# A Minibinder Against a VapC Family Toxin

The target was a bacterial VapC family toxin from a type II toxin-antitoxin system.

Target sequence: MTYLLDAHTLLWFVAGDATLPLSVRNLIEDRKTRRFVSIATLWEIAIKVNLGKLTMAVGFKELAPHYLLENDMSILPISVPHLQRFVQLPYHHRDPFDRLLIAQSIVEDMPILSRDGVFDAYDSERIWG

Starting binder: ISEEELELLKQINQEAVDMIVDDLLDEIPDEDGDSSEEIKKKVEEEIKTIEKLFEDMIDFIEELEAQQ

Computed backbone of the complex, before any changes:
């Protein structure tokens, strides 16, 4: 099974935060699963940290790319098919980072590990404990 | 990065700028001070930060493409 993590899921995993349900943590740690973090997610995190809207347990430079690779997480690049799907998405909410992540999830057939129920308005699959 | 990819990424960046600026304008509480110039300065600073990070993200993508 291949899963795509949203920003909060990634950050809660990295910090060991109990907000991440045990079932979701078990999916992320399962050797039978493949885990991706989108460049869109890294981009969102960098902006929020630099605007003072997000505090990280580890520095952003430590997070990407080395921390992800050491924790068996792959970086999902942004491709033309992802961007083409992004422009076609219904406008159920505004956040372009979420909408790009959703587009990638649909194109790659990767469920998103996210607590945010707004993703349920789209054709993507969301998993949360 | 192809030119098509860059154009679409620039569009996404502009949408992010617009969203963040609108959120900033909605969150500024001290309207009694007629702080129009202070608000403009905060908006400009956040836009500069986002634009710098867009360039950094483009550099990061190109760096990943160069890896073995």
């Amino acid at each position: 099974m291949t899963y795509l993590l949203d920003a909060h899921t990634l950050l809660w995993f990295v910090a060991g935060d109990a907000t991440l349900p045990l079932s979701v943590r078990n999916l992320i740690e399962d050797r039978k699963t493949r885990r991706f973090v989108s460049i869109a997610t890294l981009w969102e995190i960098a902006i929020k940290v630099n605007l003072g809207k997000l505090t990280m347990a580890v520095g952003f430079k430590e997070l990407a790319p080395h921390y992800l690779l050491e924790n068996d997480m792959s970086i999902l690049p942004i491709s033309v098919p992802h961007l083409q799907r992004f422009v076609q998405l219904p406008y159920h909410h505004r956040d372009p980072f979420d909408r790009l992540l959703i587009a990638q999830s649909i194109v790659e057939d990767m469920p998103i590990l996210s607590r945010d129920g707004v993703f349920d308005a789209y054709d993507s699959e969301r998993i949360w404990g | 990065i192809s030119e098509e990819e860059l154009e679409l990424l620039k569009q996404i960046n502009q949408e992010a700028v617009d969203m963040i600026v609108d959120d900033l304008l909605d969150e500024i509480p001290d309207e009694d001070g007629d702080s129009s110039e202070e608000i403009k300065k905060k908006v400009e600073e956040e836009i500069k930060t986002i634009e710098k990070l867009f360039e950094d993200m483009i550099d990061f993508i190109e760096e990943l493409e160069a890896q073995q």

All structures, and the effect of every substitution, were computed predictions rather than measurements.

## Around the target's Leu83

The first variant gave the binder tyrosine in place of Leu8, valine in place of Leu9 and methionine in place of Phe60. Both leucines, on the first helix, had rested on target Leu83, with Leu9 also reaching Ile78. Phe60, on the second helix, had grazed target Leu42, Ala64 and Ile75. Predicted binding went down sharply. No reliable bound arrangement emerged, so the loss could not be traced to a particular contact.

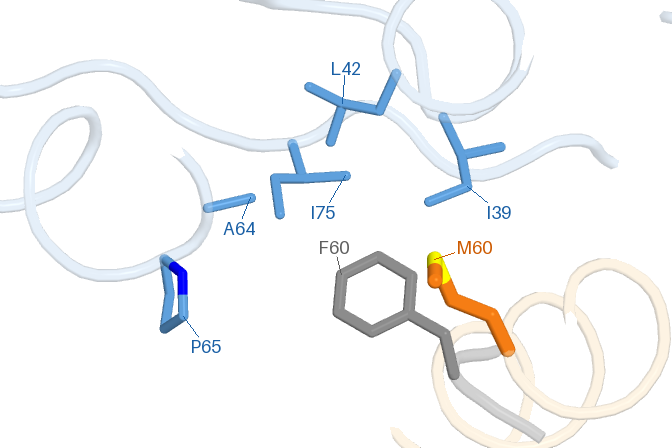
Methionine (orange) in place of binder Phe60 (gray), with target Ile39, Leu42, Ala64 and Ile75 in blue. Here and below, any dashes link polar atoms that lie close in one sampled model; the text goes by what most predictions agree on, which may be fewer bonds.

Next came tryptophan in place of Glu5, which had lain against target Val80 and Leu83, and leucine in place of Ala16, which had touched target Phe97. This variant was expected to bind far more weakly than the running best, still the starting design. Its position on the target became uncertain, perhaps because one of the larger side chains fitted poorly.

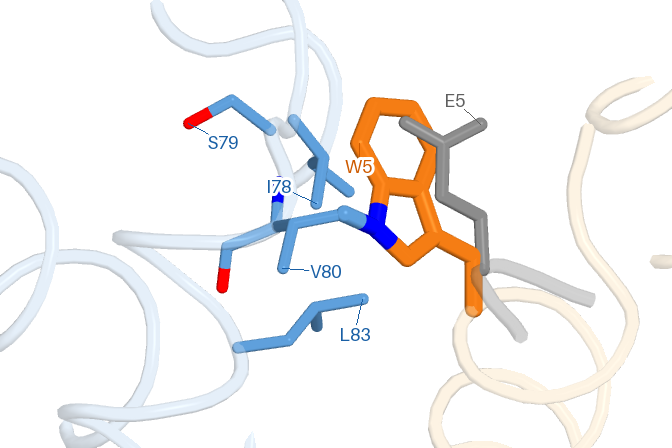
Tryptophan in place of Glu5, beside target Ile78, Val80 and Leu83.

Histidine in place of the same Glu5 was paired with leucine in place of Ile61, a neighbor of target Ile39. On this prediction, the pair made binding stronger, and the variant became the running best. His5 kept the glutamate's packing and added a hydrogen bond to the backbone of target Ile78, while Leu61 touched target Pro77 as well as Ile39. Elsewhere, binder Glu27 gained a salt bridge to target Lys53. Any of these additions might have contributed.

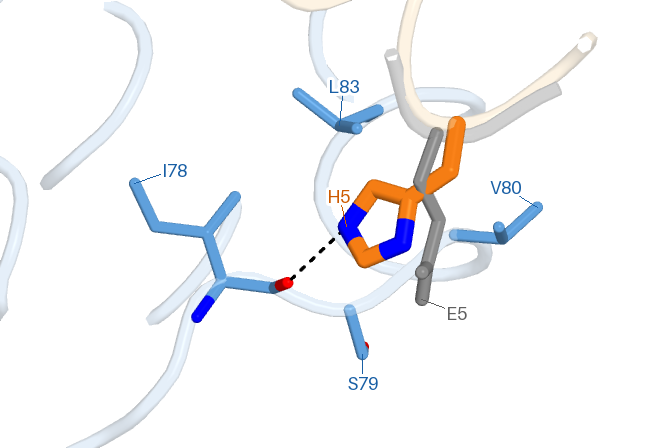
Histidine in place of Glu5, beside target Ile78, Val80 and Leu83.

Glutamine in place of Leu8 and threonine in place of Asn13 altered residues that had met target Leu83 and Trp43, respectively. For this pair, computed binding was much lower, with no dependable placement. A polar amide may have been a poor partner for Leu83, although the threonine could also have been responsible.

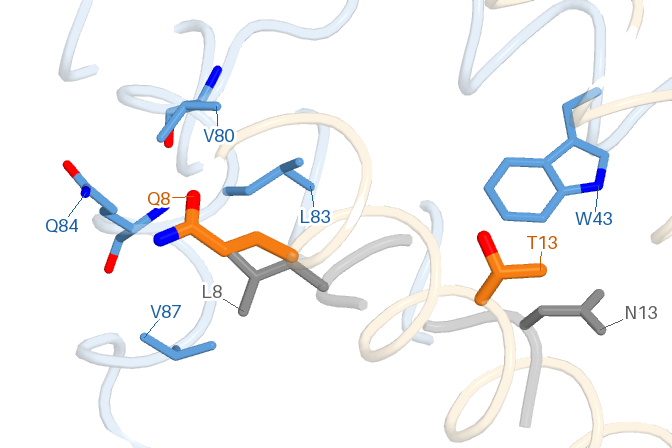
Glutamine and threonine in place of Leu8 and Asn13, overlaid on the earlier pose near target Trp43 and Leu83.

Aspartate in place of Glu4 came with asparagine in place of Gln11. Glu4 had hydrogen-bonded to target Gln84, and Gln11 had brushed target Val87. The modelled effect was negligible, and the running best stood. Neither shorter side chain held a steady contact, suggesting that these peripheral interactions contributed little.

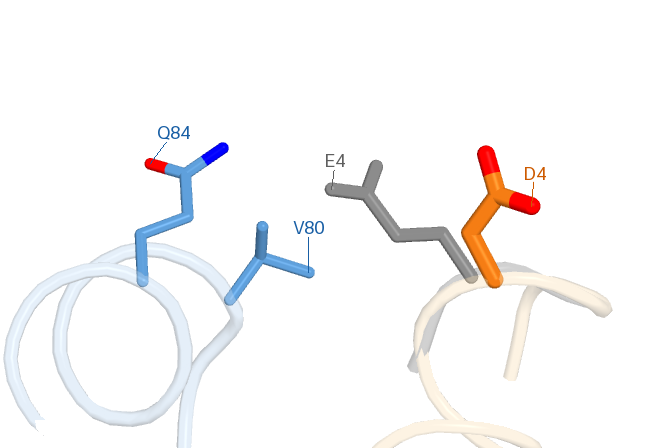
Aspartate in place of Glu4, near target Val80 and Gln84.

Leucine in place of Glu4 and tyrosine in place of Asn13 again changed the partners of target Gln84 and Trp43. Predicted binding stayed put, and neither was kept. Leu4 skimmed target Val80, and Tyr13 lay against Trp43. Binder Met57 gained contact with target Ile78, while binder His5, Ile12 and Ile50 lost their packing on target Leu83, Trp43 and Leu51, respectively. Gains and losses may have cancelled.

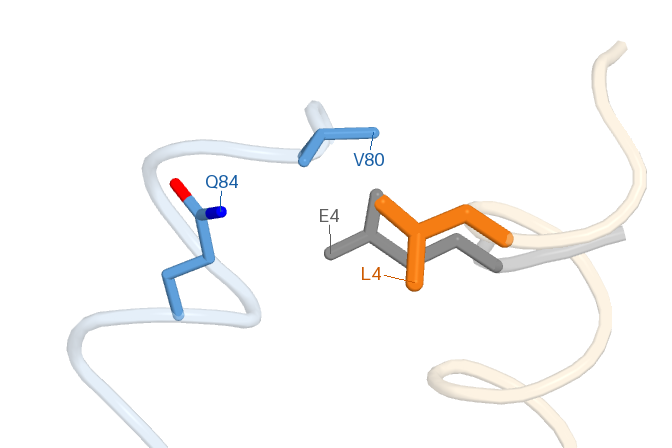
Leucine in place of Glu4, near target Val80 and Gln84.

Glutamine in place of His5 accompanied arginine in place of Leu8. Both original residues had covered target Leu83, and His5 had also engaged Ile78 and Val80. The variant was predicted to bind far more weakly than the running best. No convincing complex formed, possibly because a charged arginine suited this hydrophobic patch poorly or because the histidine's contacts were lost.

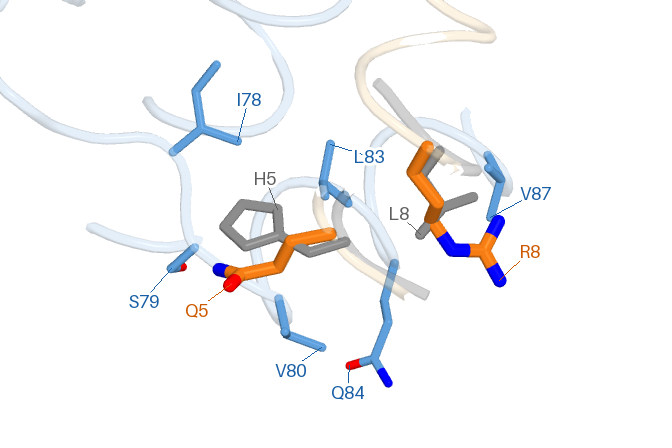
Glutamine and arginine in place of His5 and Leu8, near target Ile78, Val80 and Leu83.

## Around the target's Trp43 and Phe97

Tryptophan in place of Ala16 was combined with aspartate in place of Ile20. The alanine had sat against target Phe97, and the isoleucine had lightly touched target Ile47 and Leu51. On this prediction, binding became much weaker. The binder had no settled position, and either a bulky ring or a charge beside nonpolar residues could have displaced it.

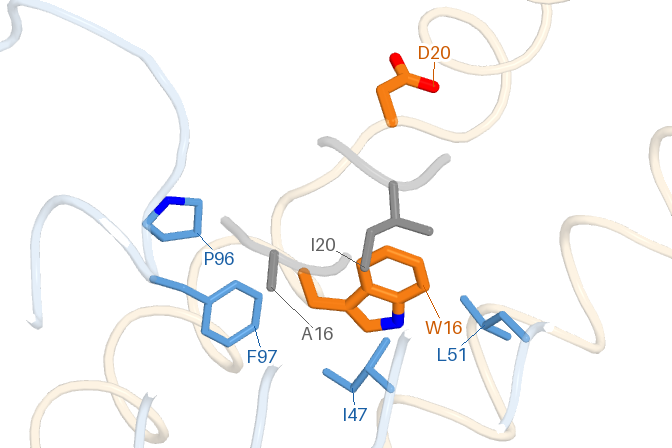
Tryptophan and aspartate in place of Ala16 and Ile20, overlaid on the earlier pose near target Ile47, Leu51 and Phe97.

Another variant carried aspartate in place of Glu15, methionine in place of Asp18 and phenylalanine in place of Leu53. Glu15 had lain against target Phe86 and Pro96 and formed a salt bridge with Arg99. Asp18 had made a backbone hydrogen bond with target Arg94, and Leu53 had met target Ala46, Ile47 and Asn50. For this combination, modelled binding was far lower. Without a trustworthy structure, the cause remained unresolved.

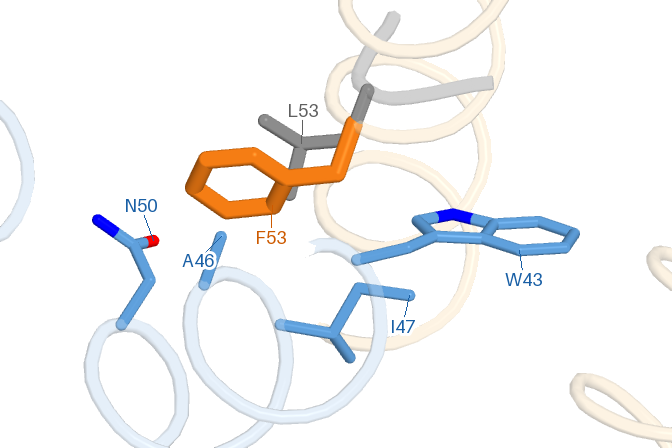
Phenylalanine in place of Leu53, beside target Trp43, Ala46, Ile47 and Asn50.

Valine in place of His5 and isoleucine in place of Glu15 changed the residues bonded to target Ile78 and Arg99. The computed effect was strongly unfavorable, and no reliable binding mode appeared. Neither new side chain could form a hydrogen bond or salt bridge, which may have mattered alongside the change in shape.

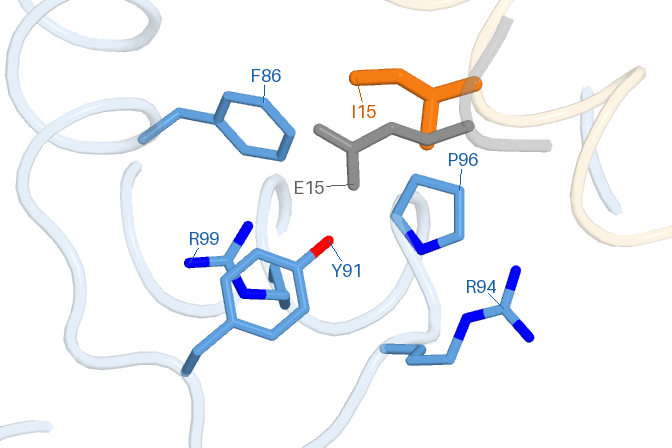
Isoleucine in place of Glu15, near target Phe86, Pro96 and Arg99.

Tyrosine in place of Leu9, alanine in place of Ile12 and methionine in place of Leu53 followed. Ile12 had nestled among target Trp43, Phe86 and Leu100, while the leucines had covered the target's Leu83 and Ile47 patches. Predicted binding fell steeply, leaving the arrangement uncertain. Alanine may have left a hydrophobic hollow unfilled, though its effect was not isolated.

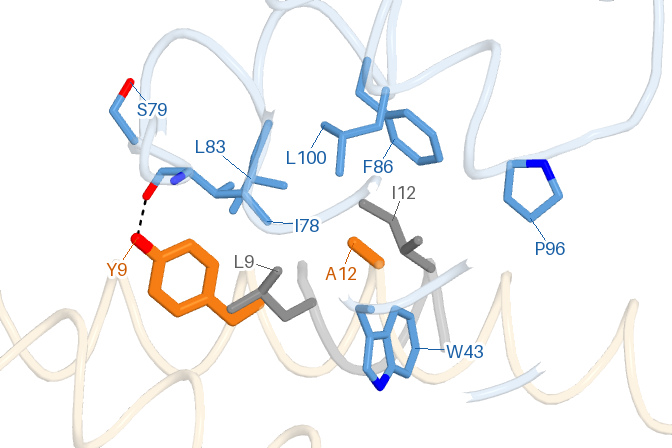
Tyrosine and alanine in place of Leu9 and Ile12, near target Trp43, Ile78, Leu83 and Phe86.

Lysine in place of Glu15, the partner of target Arg99, came with leucine in place of Ala16, beside target Phe97. Binding was expected to be far weaker than for the running best. Leu16 spread across target Trp43, Ile47, Pro96 and Phe97, but Lys15 only grazed target Tyr91. Binder His5, Asp18 and Met19 also lost interactions with target Leu83, Arg94 and Asp95, respectively. Reversing the charge near Arg99 plausibly outweighed the added packing, or the leucine itself shifted the helix.

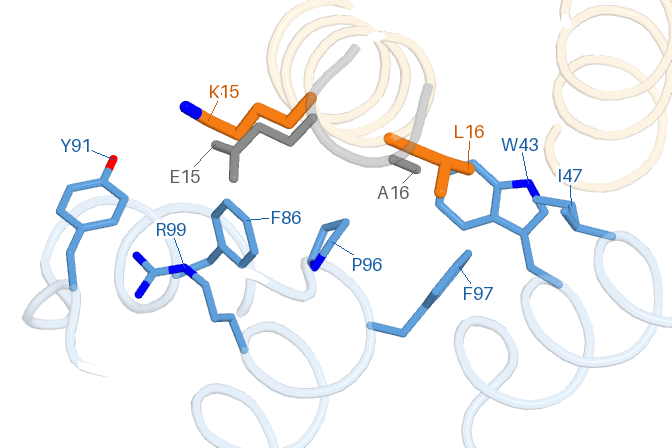
Lysine and leucine in place of Glu15 and Ala16, near target Trp43, Tyr91, Phe97 and Arg99.

Isoleucine in place of the same Ala16 was paired with glutamate in place of Leu53, which had touched target Ala46, Ile47 and Asn50. On this prediction, binding grew stronger, and both substitutions entered the running best. Ile16 reached target Trp43 and Pro96 as well as Phe97. Glu53 stayed against Ala46 and Ile47 while hydrogen-bonding to Asn50, which binder Thr49 now touched too. Fuller packing and the new bond apparently outweighed the loss of binder Glu27's salt bridge and of binder Ile50's contact with target Leu51.

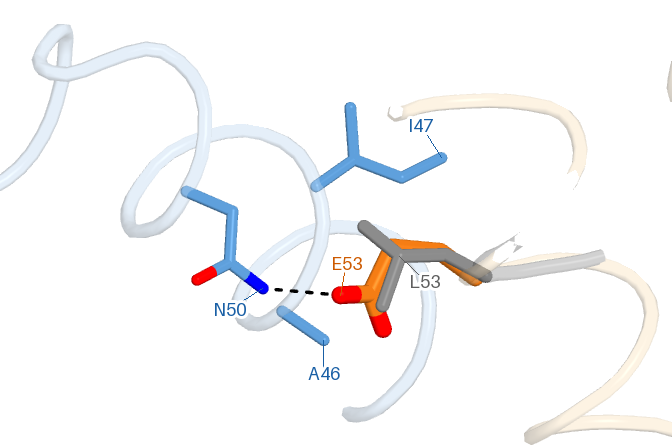
Glutamate in place of Leu53, beside target Ala46, Ile47 and Asn50.

Valine in place of Ile12 shortened the residue facing target Trp43, Phe86 and Leu100, and aspartate in place of Glu45 changed one with no steady target contact. For this pair, predicted binding held level, and neither was retained. Val12 lost Leu100 but kept the aromatic partners, which may have sufficed. Binder Glu15 also gained contact with target Tyr91.

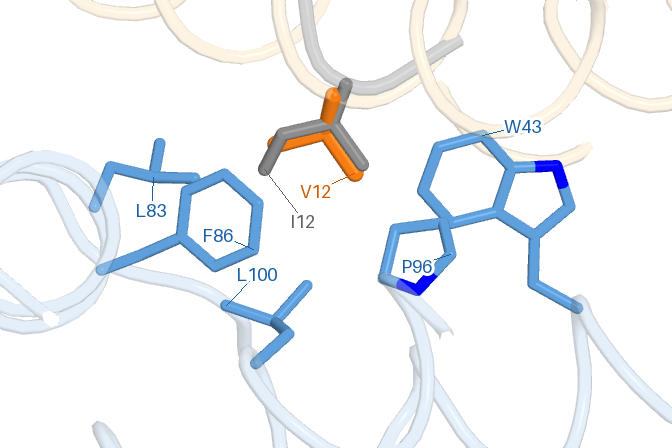
Valine in place of Ile12, near target Trp43, Phe86 and Leu100.

## Along the binder's second helix

Isoleucine in place of Thr49 came with threonine in place of Phe60 and methionine in place of Leu64. In the running best, Thr49 had touched target Asn50 and Leu51, and Leu64 target Ile39. Binder Phe60 had met the target's Ile39, Phe60, Ala64 and Ile75. The modelled effect was favorable, and all three were carried forward. Ile49 kept the same partners, Thr60 retained only Ile39, and Met64 lay against target Ile75 and Pro77. A more hydrophobic neighbor for Leu51 and methionine's flexible reach may have helped, but no substitution could be credited alone.

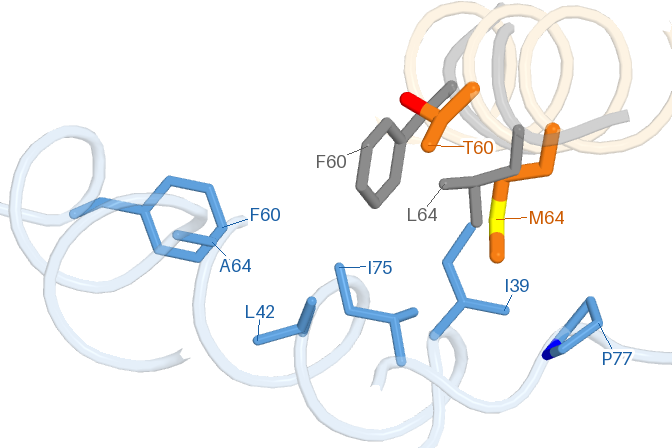
Threonine and methionine in place of binder Phe60 and Leu64, near target Ile39, Ile75 and Pro77.

Glutamine in place of Lys41 and aspartate in place of Glu44 changed residues with no lasting target contact. Predicted binding stayed about the same, and the running best stood. The new side chains were equally unengaged, which probably explained the result.

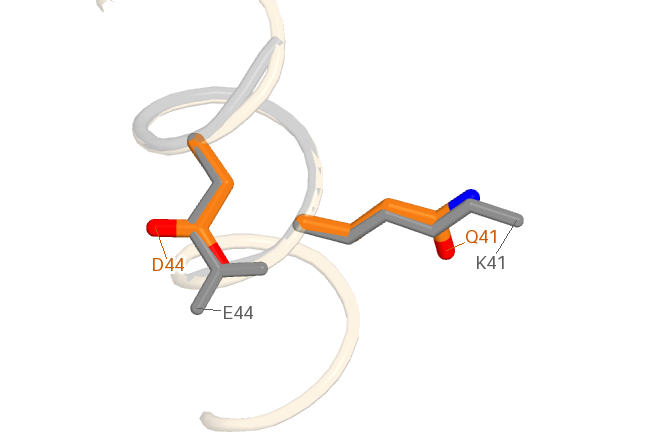
Glutamine and aspartate in place of Lys41 and Glu44, with no target residue close enough to draw.

## The whole interface

The overall best carried His5, Ile16, Ile49, Glu53, Thr60, Leu61 and Met64. Its interface was confidently modelled, and its predicted binding far exceeded that of the starting design.

Final binder: ISEEHLELLKQINQEIVDMIVDDLLDEIPDEDGDSSEEIKKKVEEEIKIIEKEFEDMIDTLEEMEAQQ

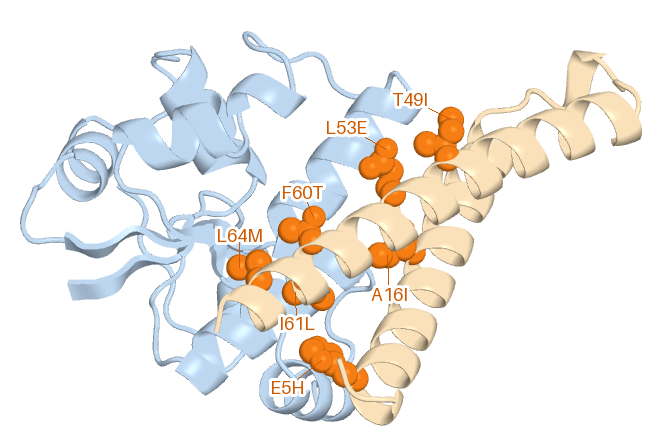
The final complex, with the target pale blue, the binder pale orange and the substituted side chains as orange spheres.

The predictions favored a largely hydrophobic face across both binder helices. On the first, Leu8 and Leu9 covered target Leu83, while isoleucine or valine at position 12 and isoleucine at 16 met the target's Trp43, Phe86 and Phe97 cluster. On the second, Ile49, Phe54, Met57, Leu61 and Met64 ran from target Leu51 past Trp43 to Ile39 and Pro77. The favored polar residues included histidine at 5 and glutamate at 53, which combined packing with hydrogen bonds, and acidic residues at 22 and 27 opposite target Arg94 and Lys53. Binder Glu15 also stayed, though its salt bridge was absent from the final model.

Binder positions 4, 11, 41, 44 and 45 tolerated the substitutions tried. The predictions disfavored variants that replaced Leu8, Leu9 or Glu15, reduced position 12 to alanine, or put leucine or tryptophan at 16. Because substitutions always came in groups, each single-position preference remained an inference.